# A helical minibinder against ribosomal protein uL13

The target, large ribosomal subunit protein uL13: MKTYTAKPETVQRDWFVVDAAGQTLGRLATEIARRLRGKHKPEYTPHVDTGDYIVVINAEQVRVTGAKTTDKMYYHHSGFPGGIKSINFEKLIAKAPERVIETAVKGMLPKNPLGRDMYRKLKVYKGASHPHTAQQPQELKI

The starting design, a minibinder of 68 residues: GLSPAERERAREGAMEFRRAISEIEANGGSGEDAAAALVSHLAQLESEEMMMAMLDDFDEIEDEEDNQ

Structure prediction before any mutation:
Amino acid sequence: MKTYTAKPETVQRDWFVVDAAGQTLGRLATEIARRLRGKHKPEYTPHVDTGDYIVVINAEQVRVTGAKTTDKMYYHHSGFPGGIKSINFEKLIAKAPERVIETAVKGMLPKNPLGRDMYRKLKVYKGASHPHTAQQPQELKI
Amino acid sequence: GLSPAERERAREGAMEFRRAISEIEANGGSGEDAAAALVSHLAQLESEEMMMAMLDDFDEIEDEEDNQ
């Protein structure tokens, strides 16, 4: 069996755009990380960044589900514990949804220079617009 | 700004999240587990400013580890 091994200087990278609206943070971060790492490609090589550029739009519309509290464990609760902490998280999502998505993805990437290269290919934006029109990103359905 | 105590609590939160990610990864967990851990650790902080500090601290911690 022959094994394909990618070389860094010859990797072809595509651009994709993902609409965060209607997506849960977990599903979004999982698929983004997979694509940033290049595991979806036949030329995937563990020591070479074969991943693509991922543009996320409508970051403020990401859904957060499955949060658990130390008091109880609920499979399908979509809310947060009551009180000021839940209000503060909603404010965070309104103010900096990019940071929440970026952090979730970063936690799923390798903790080395290769992982930083992968992370740099993630571009997250509020609203429906992004500055990467020249790259003609393809729609990625999750 | 944040008081020294608030800054310390946010840093502790970032380190707790990193440990949770390591445990999730070691146990074969998914991105849904990682996202839930992030939300849980953020939700424990008393202010939006502390949450932002935790996110910043996590970025700093992760970037520093590649120097070793």

The site on uL13 was mostly helical. Target Phe89, Leu92, Thr103 and Ala104 formed a largely nonpolar centre, bordered by the stretch from Leu25 to Thr30 and by a basic rim that included Arg99, Lys106, Lys111 and Arg116. The binder covered this surface mainly with helices 2 and 3. All structures and binding effects here were computed rather than measured, and may be mistaken.

## Helix 2 and the nonpolar centre

Per the model, G31S/Q44Y probably impaired recognition of the target relative to the starting design. Binder Gly31 had made a backbone hydrogen bond to target Thr30, whereas serine rested against Thr30 and Met108 without that bond. Binder Gln44 had only grazed target Lys85, and tyrosine lay against His77 instead. This mutant alone could not apportion the loss.

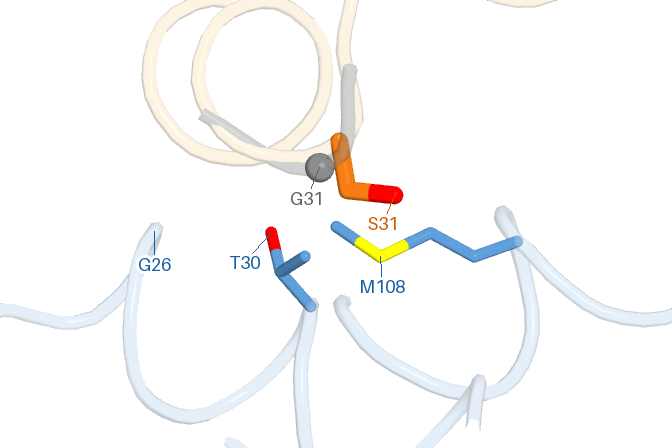
G31S beside target Gly26, Thr30 and Met108, with the old side chain in gray, the new one in orange and target residues in blue. The close-ups each come from a single predicted structure, whose polar contacts are dashed; only those that persist from model to model count as bonds in the text.

According to the structural model, E32Y left binding essentially unaffected. Binder Glu32 had sat against target Gly26. Tyrosine kept that contact, reached Arg27 and added a backbone hydrogen bond to Thr30, but the extra contacts brought no clear benefit and the change was not kept.

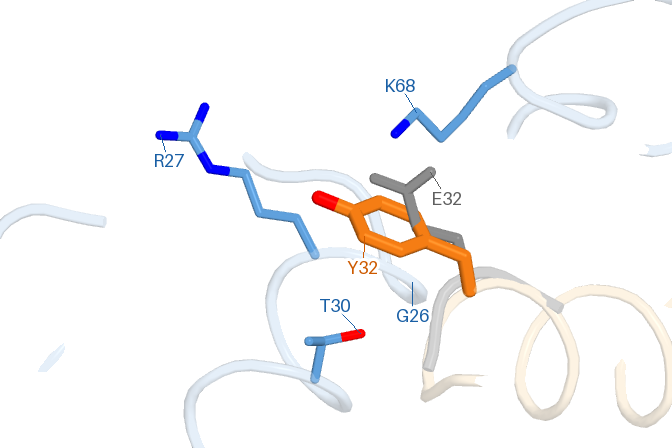
E32Y with target Gly26, Arg27, Thr30 and Lys68.

When it came to S40Q/M52W, predicted binding got worse. Binder position 40 made no lasting target contact in either form. On helix 3, Trp52 met target Leu92 and Ala96 just as methionine had, and binder Glu48 gained packing against target Lys95. The rigid indole may have fitted less comfortably, but the contacts did not explain the loss.

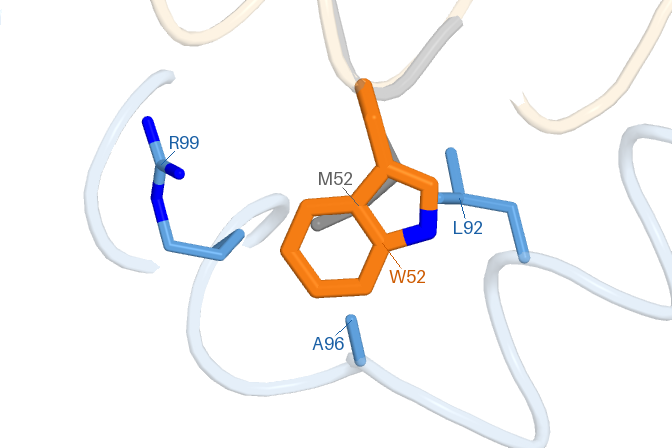
M52W with target Leu92, Ala96 and Arg99.

Under G31S alone, predicted affinity went down. Binder Ser31 again exchanged the backbone hydrogen bond to target Thr30 for packing against Thr30 and Met108, so serine was harmful even without Q44Y. Glycine, having no side chain, probably allowed a closer approach of the backbone.

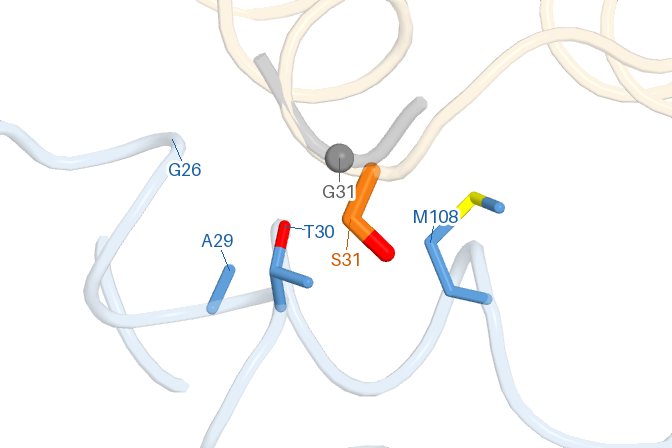
G31S with target Gly26, Ala29, Thr30 and Met108.

Incorporating L38Y/M52L was predicted to reduce affinity sharply. Binder Leu38 had rested on target Thr103 and Ala104. Tyrosine also reached Leu25 and Val100, hydrogen bonding to the backbone of the latter, while binder Leu52 kept target Leu92 but lost Ala96. Crowding at 38, lost reach at 52, or both could have been responsible.

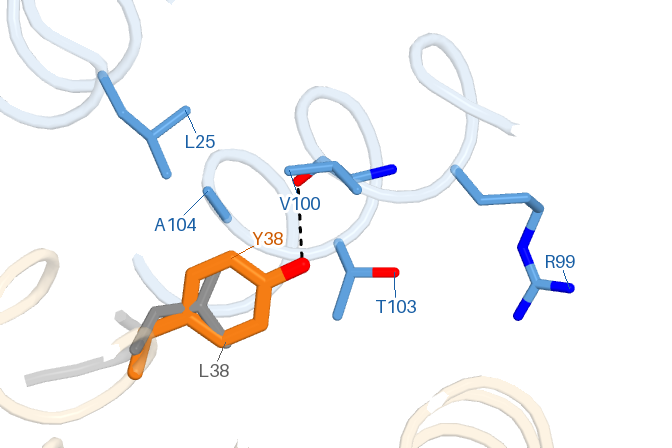
L38Y with target Leu25, Arg99, Val100, Thr103 and Ala104.

Per the model, L38M probably weakened recognition of the target. Methionine retained target Thr103 and Ala104 and added Val100, but the hydrogen bond from binder Gly31 to target Thr30 disappeared. Like tyrosine, methionine is longer than leucine, which suggested that extra length here disturbed the seating of helix 2.

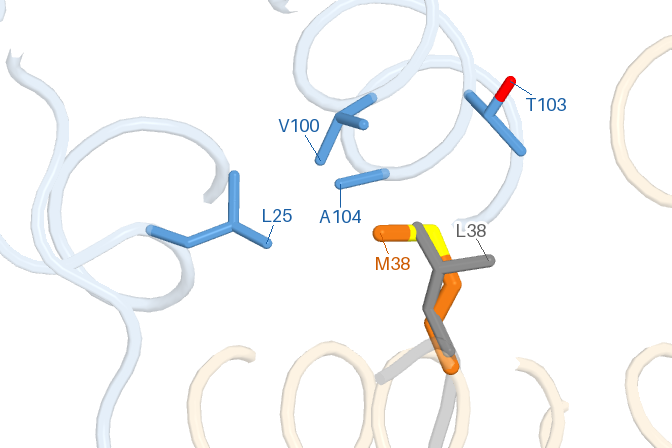
L38M with target Leu25, Val100, Thr103 and Ala104.

According to the structural model, L55N greatly decreased binding. Binder Leu55, on helix 3, had nestled among target Leu92, Arg99 and Thr103. The mutant could not be placed reliably on the target, so its contacts were unknown. A likely cause was the cost of burying a polar amide where leucine had supplied a nonpolar surface.

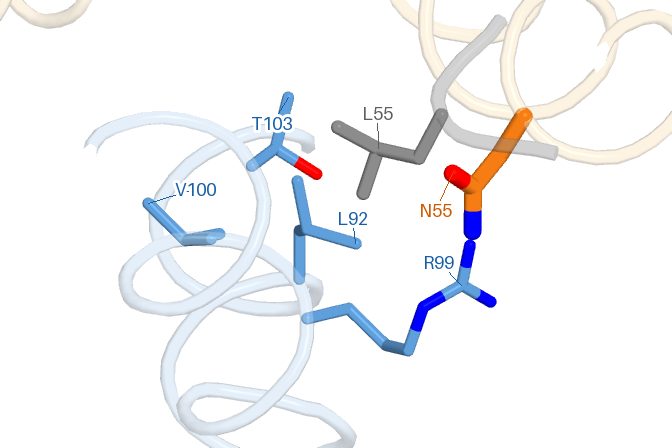
L55N superimposed on the earlier design's pose, with target Leu92, Arg99, Val100 and Thr103.

As for L38M/L45Q, modelled binding got worse. Binder Met38 again reached target Val100, and loop position 45 only brushed target Lys85 before and after. Binder Gly31 lost its bond to target Thr30, and binder Ile21 came away from target Gly107. The result resembled that of L38M alone and said little about L45Q.

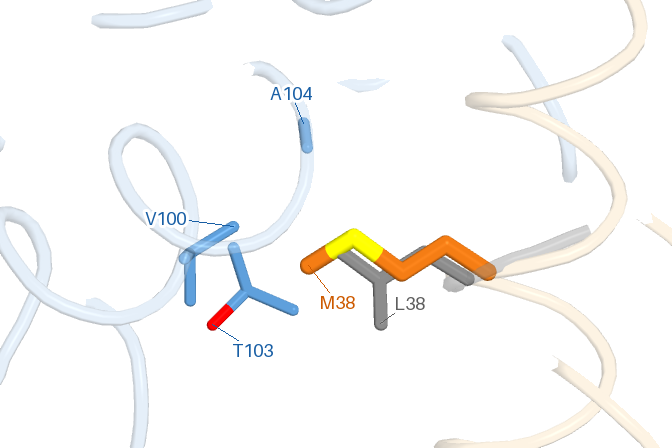
L38M with target Val100, Thr103 and Ala104.

## Around target Thr103, Phe89 and the basic rim

Under D59Y, computed affinity fell. Binder Asp59 had formed salt bridges with target Arg99 and Lys106, whereas tyrosine merely leaned on Lys106. A neutral ring apparently could not replace a carboxylate set between positive charges.

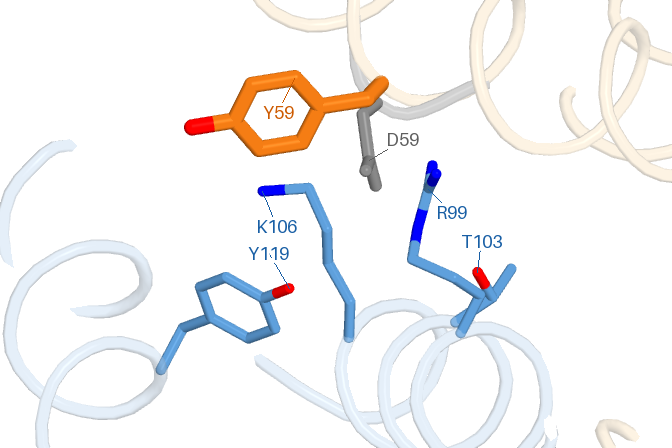
D59Y with target Arg99, Thr103, Lys106 and Tyr119.

Incorporating F17E was expected to reduce affinity severely. Binder Phe17, on helix 1, had scarcely touched target Thr103, yet with glutamate no dependable arrangement of the complex emerged. The ring may have supported the binder's own helical bundle, where a buried charge would be costly. A residue can matter even when it makes little contact with the target.

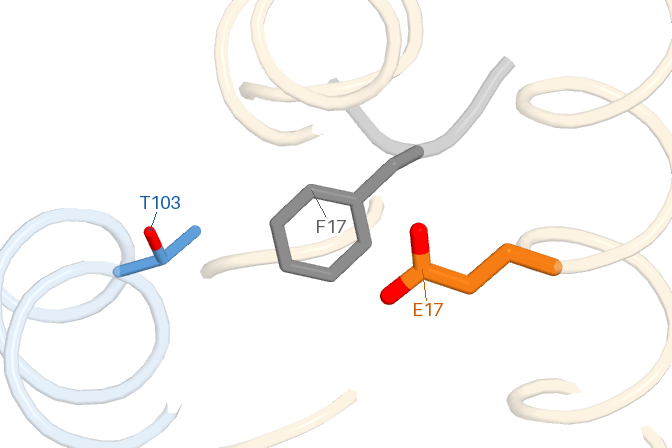
F17E superimposed on the earlier design's pose, with target Thr103.

Per the model, M51H probably impaired recognition by a wide margin. Binder Met51 had lain against target Asn88, Phe89 and Leu92. Histidine lost Phe89, and binder Met52 and Leu55 both parted from target Leu92. The shorter, more polar side chain seemed to unsettle the surrounding hydrophobic cluster.

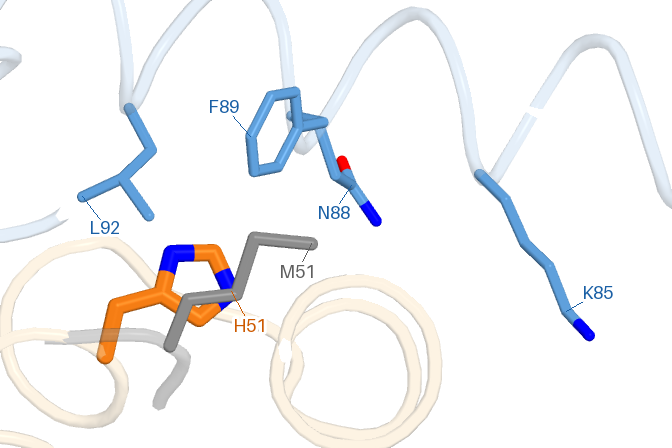
M51H with target Lys85, Asn88, Phe89 and Leu92.

According to the structural model, A43M/D66A increased binding, and this mutant replaced the start as the best design so far. Binder Ala43 had hardly reached target Lys85, while methionine spread over Lys85, Ser86 and Phe89. Binder Ala66 kept target Asn112 but gave up the aspartate's packing and salt bridge with Arg116. The added burial near Phe89 was a plausible explanation, although neither change was tested alone.

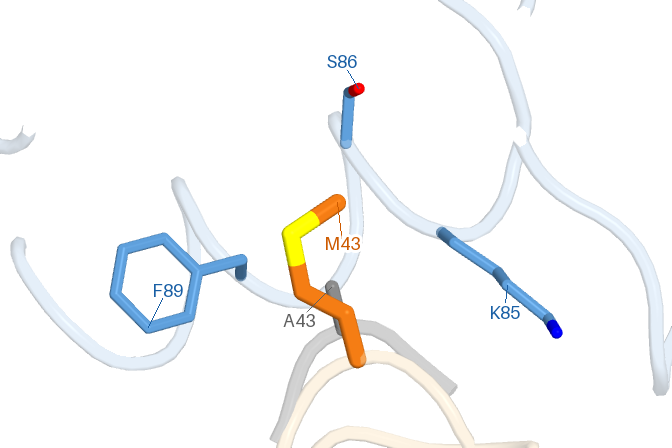
A43M with target Lys85, Ser86 and Phe89.

When F17Y was added to that design, predicted binding got better, and the change was carried forward. Binder Tyr17 lightly touched target Ala104 as well as Thr103. Contacts also shifted at target Arg116, which gained a salt bridge with binder Asp63 and packing with Ala66 but lost a hydrogen bond from binder Asn67. Unlike glutamate, tyrosine preserved the aromatic ring, though the source of the gain remained unclear.

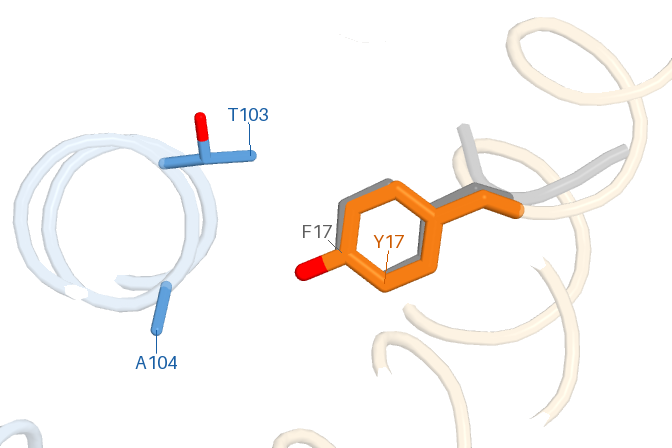
F17Y with target Thr103 and Ala104.

## Along helix 2 and its neighbouring helices

Under A36E, predicted affinity held steady against the best design so far. Neither alanine nor glutamate at binder position 36 made a persistent target contact, which probably explained why a charge was tolerated. Alanine stayed.

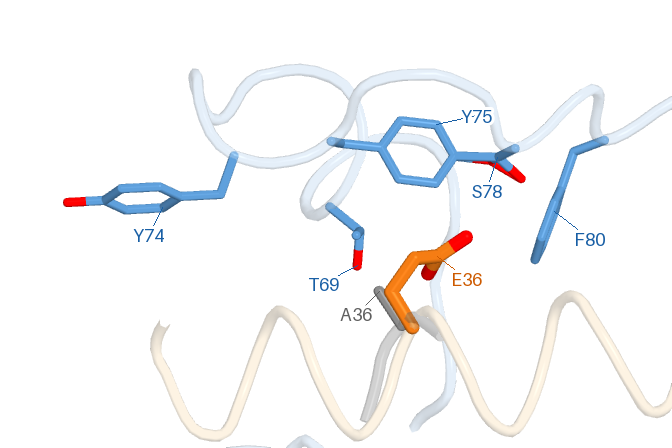
A36E with target Thr69, Tyr74, Tyr75, Ser78 and Phe80.

Incorporating A34I/E62M was predicted to boost affinity, and both changes joined the best design so far. Binder Ala34 had just grazed target Met108, whereas isoleucine settled against Gly107 and Met108. Binder Met62 lay along target Lys106 and Lys111, giving up the glutamate's salt bridge to Lys111 and backbone hydrogen bond to Arg116.

Elsewhere, binder Glu25 took over the pairing with target Lys111, binder Arg18 packed against the same lysine, and binder Phe58 reached target Lys106. Binder Asp63 lost its bridge to Lys106, and binder Ala66 left Arg116. Better nonpolar coverage, including the hydrocarbon stems of the lysines, may have outweighed these losses, but the credit belonged to the pair.

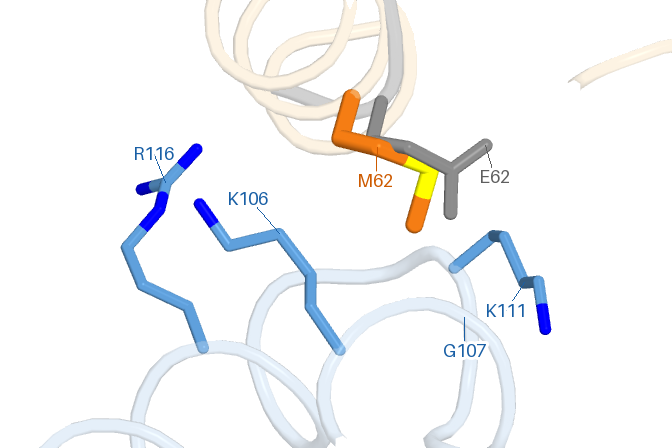
E62M with target Lys106, Gly107, Lys111 and Arg116.

Per the model, L42P/E48Q probably impaired recognition. Binder Leu42 had covered target Phe89 and Leu92, while proline held no stable contact. Binder Gln48 kept target Leu92 but lost Lys91. Binder Met43, Leu55 and Phe58 also shed packing, despite new contacts from binder Gln44 to target Lys85 and binder Asp63 to target Lys106. Proline lacks the backbone NH that helices rely on and may have distorted helix 2, though removing the charge at 48 could also have mattered.

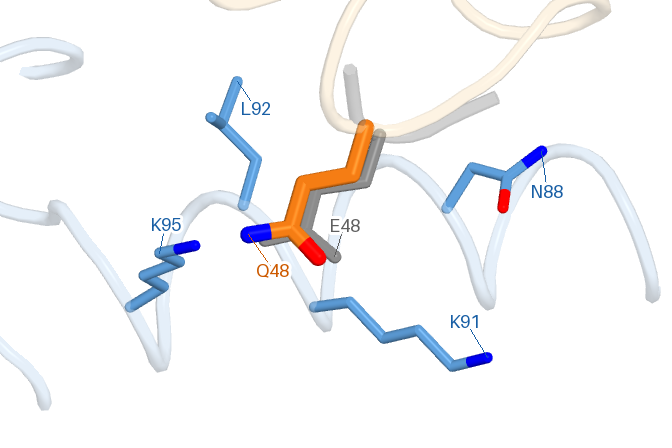
E48Q with target Asn88, Lys91, Leu92 and Lys95.

According to the structural model, A35V left binding about the same. Binder Ala35 had touched target Leu25. Valine added Gly26, and binder Glu32 gained a hydrogen bond to the backbone of target Arg27. There seemed to be room for a slightly larger side chain but little reward, and it was not kept.

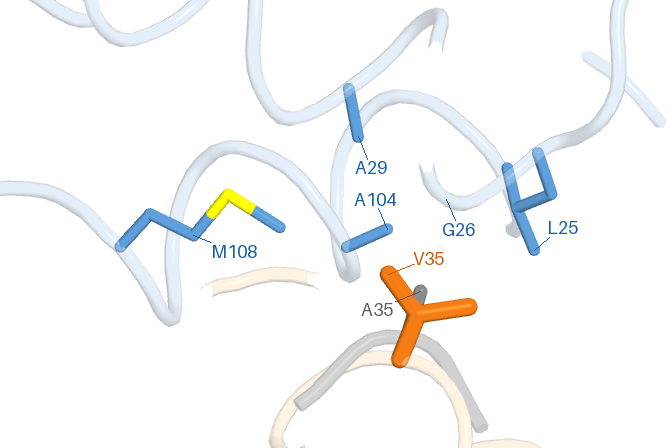
A35V with target Leu25, Gly26, Ala29, Ala104 and Met108.

When it came to A35V/D57F, modelled binding stayed roughly where it was. Binder Val35 again met target Leu25 and Gly26, and binder position 57 had no regular target partner as either aspartate or phenylalanine. The ring presumably found nothing to bury itself against. Neither change was retained.

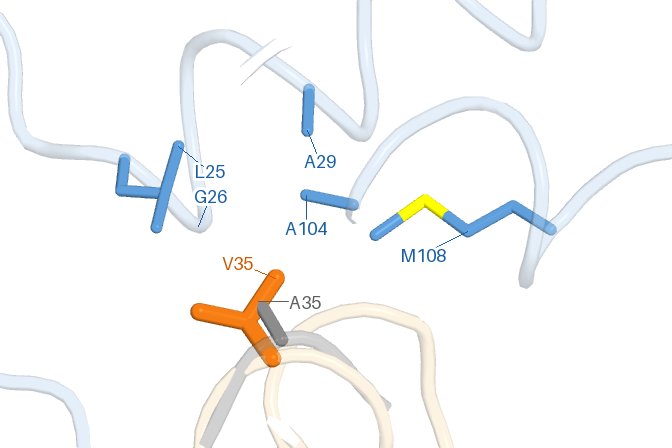
A35V, from A35V/D57F, with target Leu25, Gly26, Ala29, Ala104 and Met108.

Under I21S, computed affinity held steady, and isoleucine remained. In the best design so far, binder Ile21 only skimmed target Gly107 and Lys111; serine sat against Gly107. Binder Tyr17 gained packing on target Thr103 and a hydrogen bond to its backbone, binder Glu25 switched from target Lys111 to Arg37, and binder Glu48 left target Leu92. These shifts may have roughly cancelled.

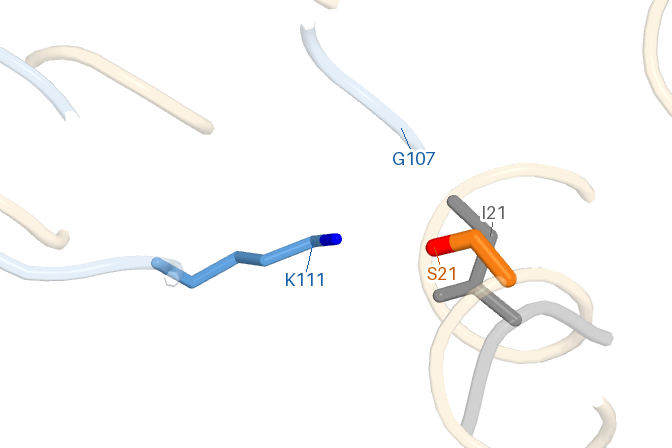
I21S with target Gly107 and Lys111.

## The whole interface

The best design overall carried F17Y/A34I/A43M/E62M/D66A. It was predicted to bind far better than the start, with a confidently modelled interface.

Its sequence: GLSPAERERAREGAMEYRRAISEIEANGGSGEDIAAALVSHLMQLESEEMMMAMLDDFDEIMDEEANQ

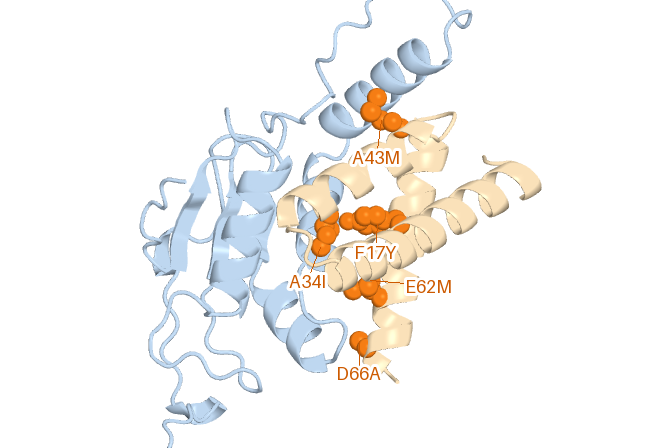
The final complex, with the target in pale blue, the binder in pale orange and side chains that differ from the start as orange spheres.

The predictions favored a closely fitted hydrophobic centre. Binder Val39, Leu42, Met43, Met51, Met52 and Leu55 covered the region around target Phe89 and Leu92, while binder Leu38 suited target Thr103 and Ala104. Binder Ile34 and Met62, introduced together, extended the nonpolar coverage around target Met108 and Lys111. Binder position 17 did best with an aromatic ring, preferably tyrosine, and position 31 with glycine.

Along the basic rim, the favored design placed acidic side chains at binder Asp56 and Asp59, facing target Arg99 and Lys106, and at binder Glu25, facing target Lys111. Of these, only Asp59 was tested directly. The acids at binder 62 and 66 were dispensable alongside their partner changes, and positions 21, 32, 35, 36 and 57 tolerated the replacements tried.

The predictions argued against polar residues at binder 51 or 55, a negative charge at 17, serine at 31, a longer side chain at 38 and loss of the carboxylate at 59. Less certainly, because each came with a second change, they also disfavored proline at 42 and tryptophan or leucine at 52.